Designing an antibody Fv against C. elegans GALT-1

This site on the Caenorhabditis elegans beta-1,4-galactosyltransferase GALT-1 posed a mixed chemical problem. Made largely of loops, it placed aliphatic side chains among acidic and basic ones, so a binder had to cover greasy surface without burying polar groups unpaired. All structures and binding effects described here were computed, and none was measured.

Target sequence: KMSICVPALFGNGYDAKRIVEFIELNTLQGIEKIYIYTNQKELDGSMKKTLKYYSDNHKITLIDYTLPFREDGVWYHGQLATVTDCLLRNTGITKYTFFNDFDEFFVPVIKSRTLFETISGLFEDPTIGSQRTALKYINAKIKSAPYSLKNIVSEKRIETRFTKCVVRPEMVFEQGIHHTSRVIQDNYKTVSHGGSLLRVYHYKDK

Starting Fv: VH: QVQLVESGGGVVQPGRSLRLSCAASGFTFSSYFMNWVRQAPGKGLEWVAVIWHEGNWETYADSVEGRFTISRDNSKNTLYLQMNGLRAEDTAVYYCARELYHTWLEFDYWGQGTLVTVSS VL: EIVLTQSPDFQSVTPKEKVTITCRASQPISSYLHWYQQKPDQSPKLLIKRASESFSGVPSRFSGSGSGTDFTLTINSLEAEDAAAYYCHQFYQYPYTFGPGTKVDIK

Co-folded model of the target and the binder:
């Protein structure tokens, strides 16, 4: 019903603990599959072991995205390629697909509602192919176990204006990192949600 | 019993500033989103701003963004609205209202309001 | 911004008769709409939440219906104390908006 596409995983901003938190918290929210694109050459042994564990337990689909040659701009186009590949993997299979980084979480504002219920309400109009919501840069820590996004203790935040998308994959022709570039038919639409029902949190540990 | 009591209204000249307060009692203030809603004399309701329960996220109506600042002090059970650059069209009764985020974001209790008059 | 319109602007109604107030949203908002009542010289009070759920203590003569763009508040048998302004309010997204209000008076 719901999946997450994480664009190519690279750089040194993520460790195995962060990956565990991301997968576990989103699974608790009802995310059924997480697609992770990784450059195998950039992963340490702990990270490889963690990703293999979750892949073997059918919580993630791990796709090797290792380029065999030097980049002449391929890096940026490589991120767009992973987004496109992930979109296509979900078309006809997944009802709602989220596009976000490992330090970002789509969270319902209404405490008593699930993520699926919230998203279903936002997509009640059948012509909506994509919902954009503003990224709010909120310093937050997850308190001790049991781990739950409802147990987040917010710290003073630094606010930023980035958007992230959740889409109906079958209605999207071209997906970007922060927006839907094109829907498949003119009568389908992209909309921006003003934040009363759904938030994107970005954790402090960046 | 739940109480929300607004104060700080008055008559001010255009361009001046005013700070409204809303004193809360009879409930766990830090468990609610808080809102300001205003009503110009003889007119309808206009939403002004919201601040989340921990005080770390807020947003505004376009008409007041950049001029008004909503804030809260959970240790004093008090909501604030700092109004800068006041204009004649800001003349209104200002209500504070609590918002239940565990049900349907309804405003289940409102204060009595405080009148702000911006007059040259 | 989601614009809410209400119809009619004003009604003068004989006691015990039915009152129907409509609210229309400029885009679909699911059922994410509340109704508020404001009696003369009083603060607004919550009447109906999420289009159709009566708030605690609201008389059974009040009911709400609708989804998408079209919503209705009904008072089945008007009482004298129901003379008030009635506002719809969407909570689908920020900025929150209210309808312009419908004033109901007793003939």
């Amino acid at each position: 019903k719901m999946s997450i596409c994480v664009p190519a995983l690279f750089g040194n901003g993520y460790d195995a603990k962060r990956i565990v938190e991301f997968i576990e918290l989103n699974t608790l929210q009802g995310i059924e599959k997480i697609y992770i694109y990784t450059n195998q050459k950039e992963l340490d042994g702990s990270m490889k072991k963690t990703l293999k564990y979750y892949s073997d337990n059918h919580k993630i689909t791990l796709i090797d995205y290792t380029l065999p040659f030097r980049e002449d701009g391929v890096w940026y186009h490589g991120q767009l390629a992973t987004v496109t590949d992930c979109l296509l993997r979900n078309t006809g299979i997944t009802k709602y697909t989220f596009f976000n980084d490992f330090d970002e979480f789509f969270v319902p504002v209404i405490k008593s509602r699930t993520l699926f219920e919230t998203i279903s309400g936002l997509f009640e109009d059948p012509t909506i192919g994509s919902q954009r919501t503003a990224l709010k840069y909120i310093n937050a820590k997850i308190k001790s176990a049991p781990y739950s996004l409802k147990n987040i203790v917010s710290e003073k935040r630094i606010e930023t204006r980035f958007t992230k998308c959740v889409v109906r994959p079958e209605m999207v022709f071209e997906q970007g990192i922060h927006h839907t570039s094109r829907v498949i038919q003119d009568n389908y639409k992209t909309v921006s949600h003003g934040g009363s029902l759904l938030r994107v949190y970005h954790y402090k540990d960046k | 019993q739940v109480q929300l009591v607004e104060s700080g209204g008055g008559v001010v000249q255009p361009g001046r500033s005013l700070r409204l307060s809303c004193a809360a009692s009879g409930f766990t203030f830090s468990s609610y989103f808080m809102n300001w809603v205003r009503q110009a004399p003889g007119k309808g309701l206009e939403w002004v701003a919201v601040i989340w329960h921990e005080g770390n996220w807020e947003t505004y109506a376009d008409s007041v963004e950049g001029r008004f600042t909503i804030s809260r002090d959970n240790s004093k059970n008090t909501l604030y609205l700092q109004m800068n650059g006041l204009r004649a069209e800001d003349t209104a009764v200002y209500y504070c209202a609590r918002e239940l985020y565990h049900t349907w974001l309804e405003f289940d209790y409102w204060g009595q309001g405080t009148l702000v008059t911006v007059s040259s | 911004e989601i614009v809410l319109t209400q119809s009619p602007d004003f009604q003068s109604v004989t006691p015990k008769e039915k009152v129907t107030i409509t609210c229309r949203a400029s885009q679909p908002i699911s059922s994410y709409l509340h109704w508020y009542q404001q009696k003369p010289d009083q603060s607004p009070k919550l009447l109906i939440k999420r289009a159709s759920e009566s708030f605690s203590g609201v008389p059974s003569r009040f009911s709400g219906s609708g989804s998408g763009t079209d919503f209705t508040l009904t008072i089945n048998s008007l009482e004298a104390e129901d003379a008030a302004a009635y506002y719809c309010h969407q909570f689908y997204q920020y900025p929150y908006t209210f309808g312009p209000g419908t004033k109901v008076d007793i003939k």

Binder residues are marked HC (heavy chain) or LC (light chain), and unmarked residues belong to the target. Numbering is sequential along each chain, not by an antibody scheme. Each mutant was compared with its parent, the best design at that point.

The LC Tyr92→Leu mutant, in CDR-L3, was predicted to associate about as readily as the parent. Tyrosine had rested against Leu122 and hydrogen-bonded to its backbone, while its own backbone bonded to His193 and Ser196. Leucine kept only the Ser196 bond. A new salt bridge between LC Arg50 and Glu124 may have offset the losses.

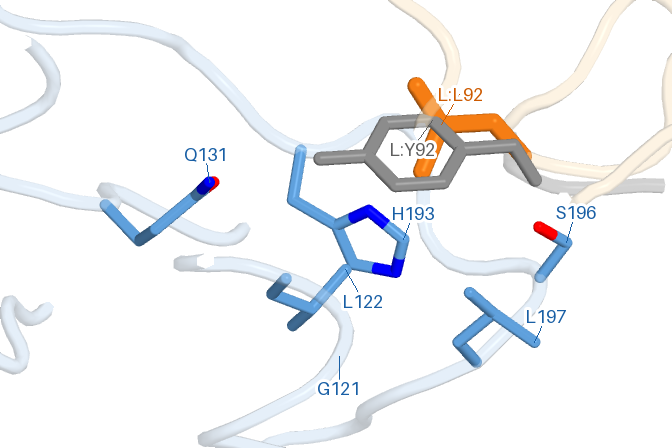
LC Tyr92→Leu, with the old side chain gray, the new one orange, and target residues including Leu122, His193 and Ser196 blue. The close-ups each come from a single predicted structure, whose polar contacts are dashed; the discussion ignores those that don't recur across predictions.

With LC Ser31→Lys in CDR-L1, modelled binding was about the same as the parent's. Both side chains only grazed Glu124, so the added positive charge produced no salt bridge despite the nearby carboxylate.

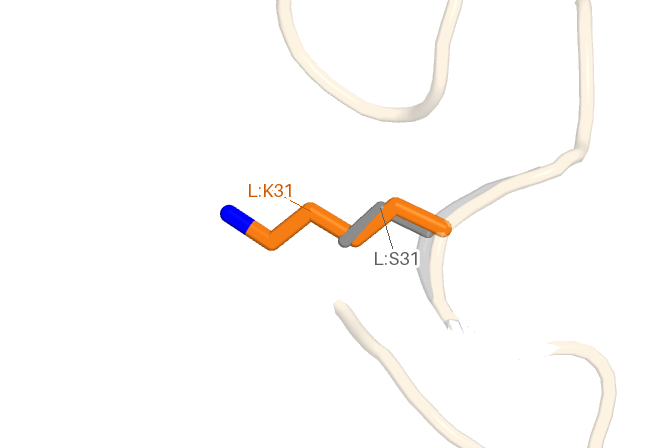
LC Ser31→Lys, with no target residue near enough to draw.

LC Tyr32→His was a large step backward in predicted binding. This CDR-L1 tyrosine had lain against Gly121 and Leu197, and the mutant could not be placed reliably on the target. The smaller, more polar imidazole probably covered that nonpolar patch poorly.

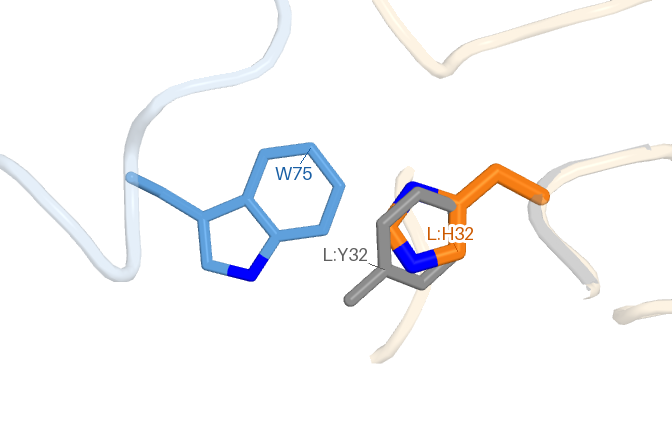
LC Tyr32→His, with the parent overlaid on the new pose and target Trp75 shown.

The HC Thr103→Val mutant, in CDR-H3, was expected to associate far less readily than the parent. Threonine had only brushed Ile110 and Ser112, yet valine left no dependable binding mode. The contacts did not explain this, though the hydroxyl may have supported the loop's shape.

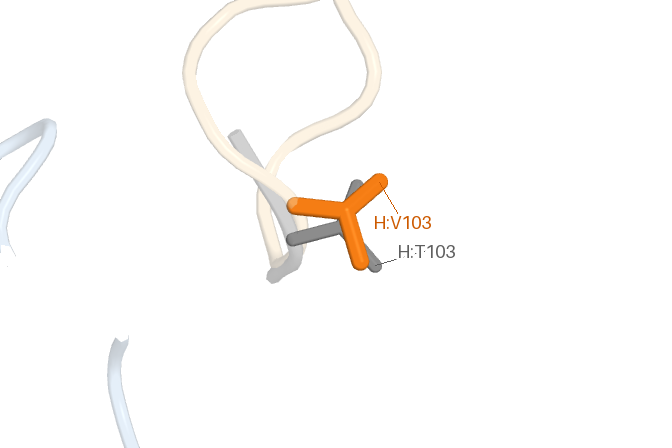
HC Thr103→Val, with no target residue within drawing range.

With HC His102→Glu, predicted binding was stronger, and this mutant became the parent. The CDR-H3 histidine had leaned on Lys111 and made a backbone hydrogen bond to Ser112. Glutamate preserved both, adding a salt bridge to Lys111 and a bond between its backbone and that of Ser112. Pairing the charge of a lysine already in contact was the likely benefit.

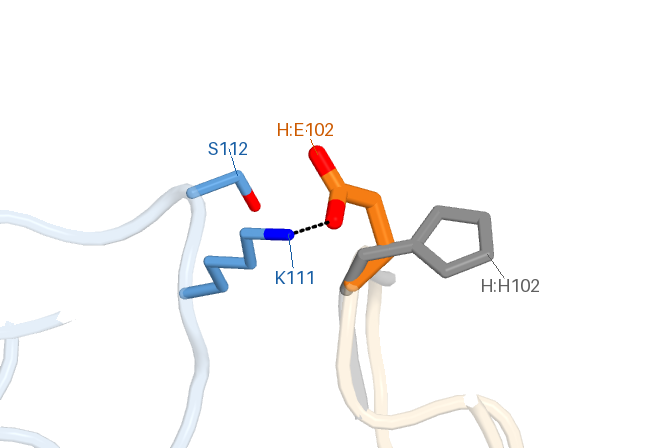
HC His102→Glu beside target Lys111 and Ser112.

LC Pro28→Lys, in CDR-L1, was neither a gain nor a loss in computed binding. Lysine sat against Asp125 as proline had, without forming a salt bridge. Elsewhere, LC Ser67 gained a hydrogen bond to Glu124 while LC Tyr92 lost its bond to Leu122, perhaps an even trade.

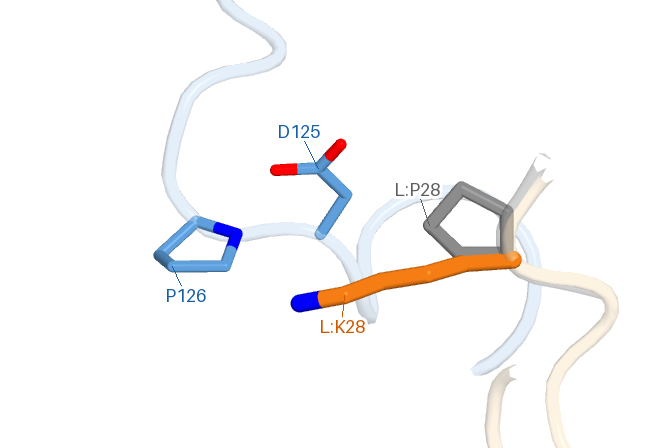
LC Pro28→Lys beside target Asp125 and Pro126.

The LC Pro28→Arg mutant was predicted to associate more readily than the parent and was carried forward. Arginine retained the Asp125 contact and formed a salt bridge with Glu124, while HC Asn56 gained a hydrogen bond to Lys136. Since lysine had not helped, the reach and geometry of the guanidinium probably mattered more than charge alone.

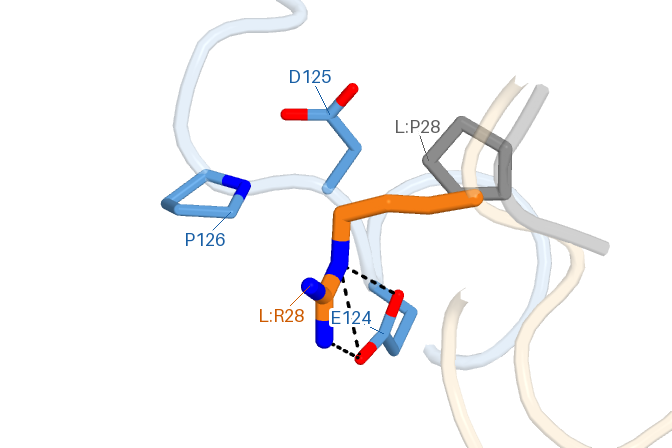
LC Pro28→Arg with target Glu124, Asp125 and Pro126.

With HC Thr59→Ile/HC Trp104→Tyr, modelled binding was far weaker than the parent's, and no trustworthy complex emerged. The CDR-H2 threonine had made no lasting contact, whereas the CDR-H3 tryptophan had covered Ile110 and Arg113. Shrinking that broad ring was the likelier cause, but neither substitution was tested alone.

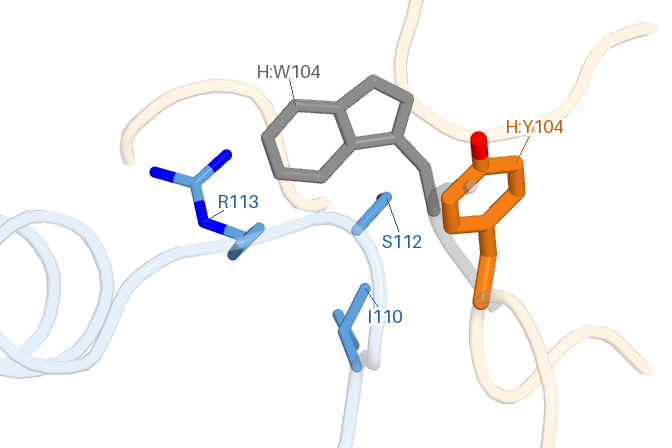
HC Trp104→Tyr with target Ile110, Ser112 and Arg113.

HC Trp52→Met, in CDR-H2, left predicted binding essentially level with the parent's. Tryptophan had touched both Val109 and Arg199, and methionine held only Arg199, while HC Asn56 adjusted its contacts with Lys136 and Ser154. A flexible hydrophobic side chain apparently sufficed here, but tryptophan stayed.

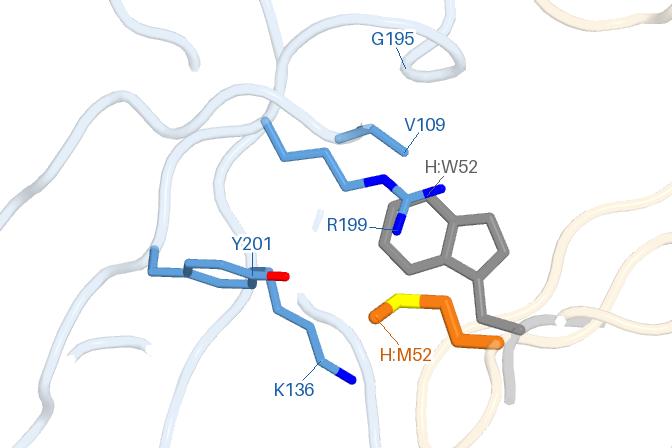
HC Trp52→Met among target residues including Val109, Lys136 and Arg199.

The HC Thr59→His mutant was expected to associate as readily as the parent. Histidine just reached Ile158 and Gly194, where threonine had lacked a steady partner. Glu124 lost its salt bridge to LC Arg28 but gained a hydrogen bond from LC Ser30, suggesting that this carboxylate could be satisfied in more than one way.

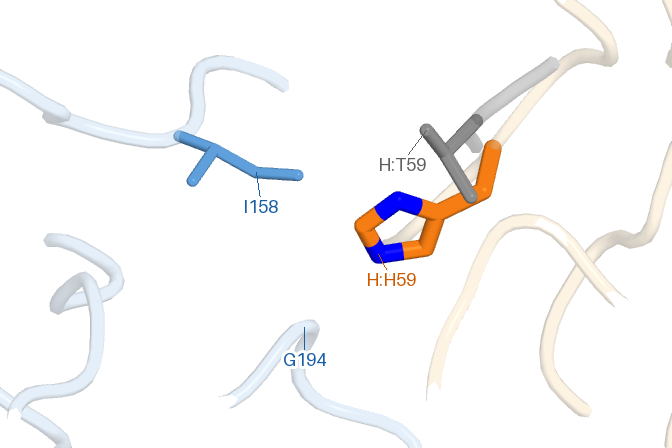
HC Thr59→His near target Ile158 and Gly194.

HC Asn56→Asp/HC Thr59→Tyr gave slightly stronger predicted binding, and the pair was kept. Asparagine had hydrogen-bonded to Lys136 and Ser154. Aspartate maintained the Ser154 bond and engaged Lys136 through a backbone bond, while tyrosine skimmed Gly194 and Gly195. An acid may have suited the nearby lysines, although it formed no salt bridge, and the small gain could not be assigned to either substitution.

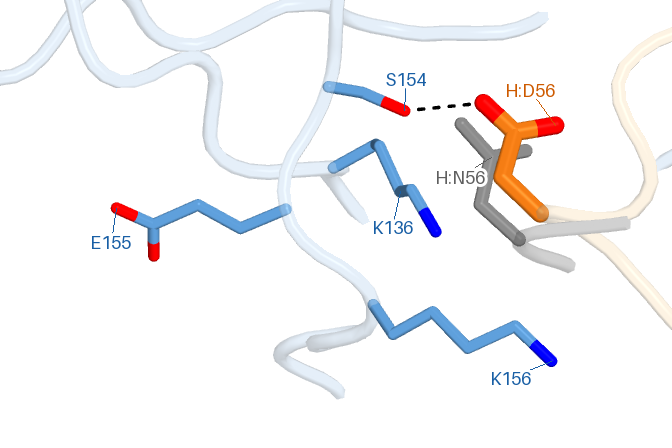
HC Asn56→Asp with target Lys136, Ser154, Glu155 and Lys156.

HC Leu105→Asn was a major setback for computed binding. The CDR-H3 leucine had nestled against Ile110, and with asparagine the Fv had no well-defined position on the target. Putting an amide into an aliphatic contact plausibly cost both packing and desolvation energy.

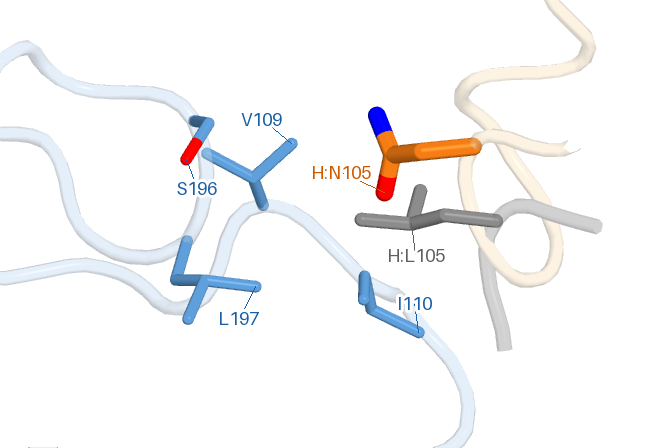
HC Leu105→Asn with target Val109, Ile110, Ser196 and Leu197.

The HC Tyr101→Phe mutant was predicted to associate slightly less readily than the parent. Phenylalanine preserved this CDR-H3 position's packing and backbone hydrogen bond with Lys111, and also reached Leu149. The cost may have arisen in CDR-H2, which gained contacts with Leu149 and Arg157 but lost the HC Asp56 bond to Ser154, the HC Trp57 contact with Ile158 and the HC Glu58 salt bridge to Lys156.

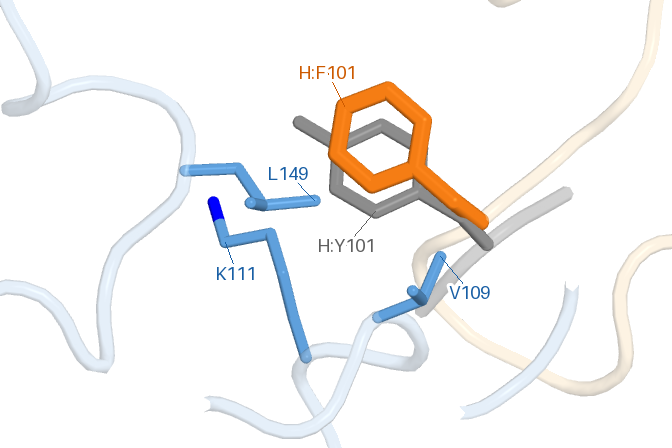
HC Tyr101→Phe with target Val109, Lys111 and Leu149.

With HC Gly55→Asp/LC Tyr32→Ser, expected binding was far weaker than the parent's, and the bound arrangement was uncertain. The CDR-H2 glycine had scarcely met Lys156, while serine removed the ring covering Gly121 and Leu197. The earlier histidine mutant pointed to loss of that tyrosine, though replacing glycine could also have strained its loop.

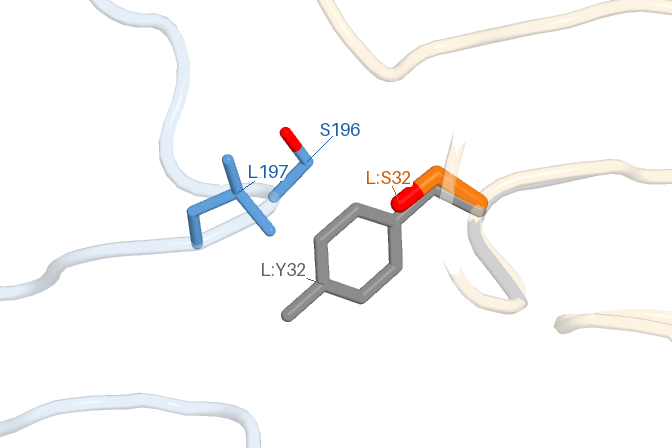
LC Tyr32→Ser, with the parent overlaid on the new pose and target Ser196 and Leu197 shown.

The best design overall carried HC Asn56→Asp/HC Thr59→Tyr/HC His102→Glu/LC Pro28→Arg. It was predicted to bind far better than the starting Fv, with a confidently modelled interface.

Final Fv: VH: QVQLVESGGGVVQPGRSLRLSCAASGFTFSSYFMNWVRQAPGKGLEWVAVIWHEGDWEYYADSVEGRFTISRDNSKNTLYLQMNGLRAEDTAVYYCARELYETWLEFDYWGQGTLVTVSS VL: EIVLTQSPDFQSVTPKEKVTITCRASQRISSYLHWYQQKPDQSPKLLIKRASESFSGVPSRFSGSGSGTDFTLTINSLEAEDAAAYYCHQFYQYPYTFGPGTKVDIK

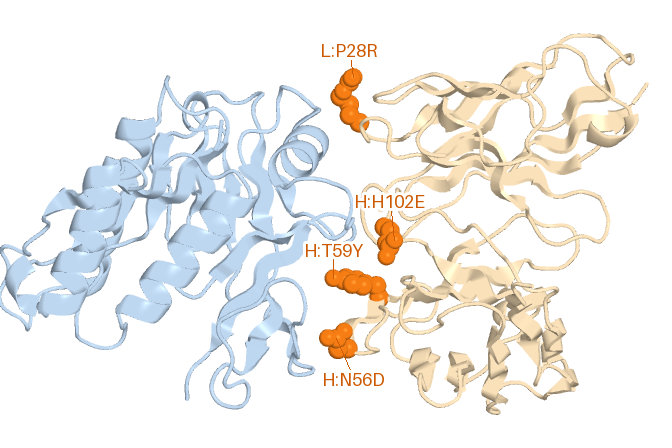
The whole final complex, with the target pale blue, the binder pale orange and the substituted side chains as orange spheres.

For this target, the predictions favored a hydrophobic core with HC Leu105 on Ile110, LC Tyr32 over Gly121 and Leu197, and probably a large aromatic at HC 104. Backbone hydrogen bonds tied CDR-H3 to Lys111 and Ser112, and CDR-L3 to Ser196. Around that core they favored charges that reached a partner, namely glutamate at HC 102 for Lys111 and arginine at LC 28 for Glu124, with a slight preference for HC Asp56 and HC Tyr59 together.

The models tolerated leucine at LC 92 and methionine at HC 52, and gained nothing from lysines merely placed near acids. They argued mildly against removing the HC Tyr101 hydroxyl, and strongly against smaller or more polar residues at LC 32 and HC 105, as well as valine in place of HC Thr103, however little that threonine touched the target.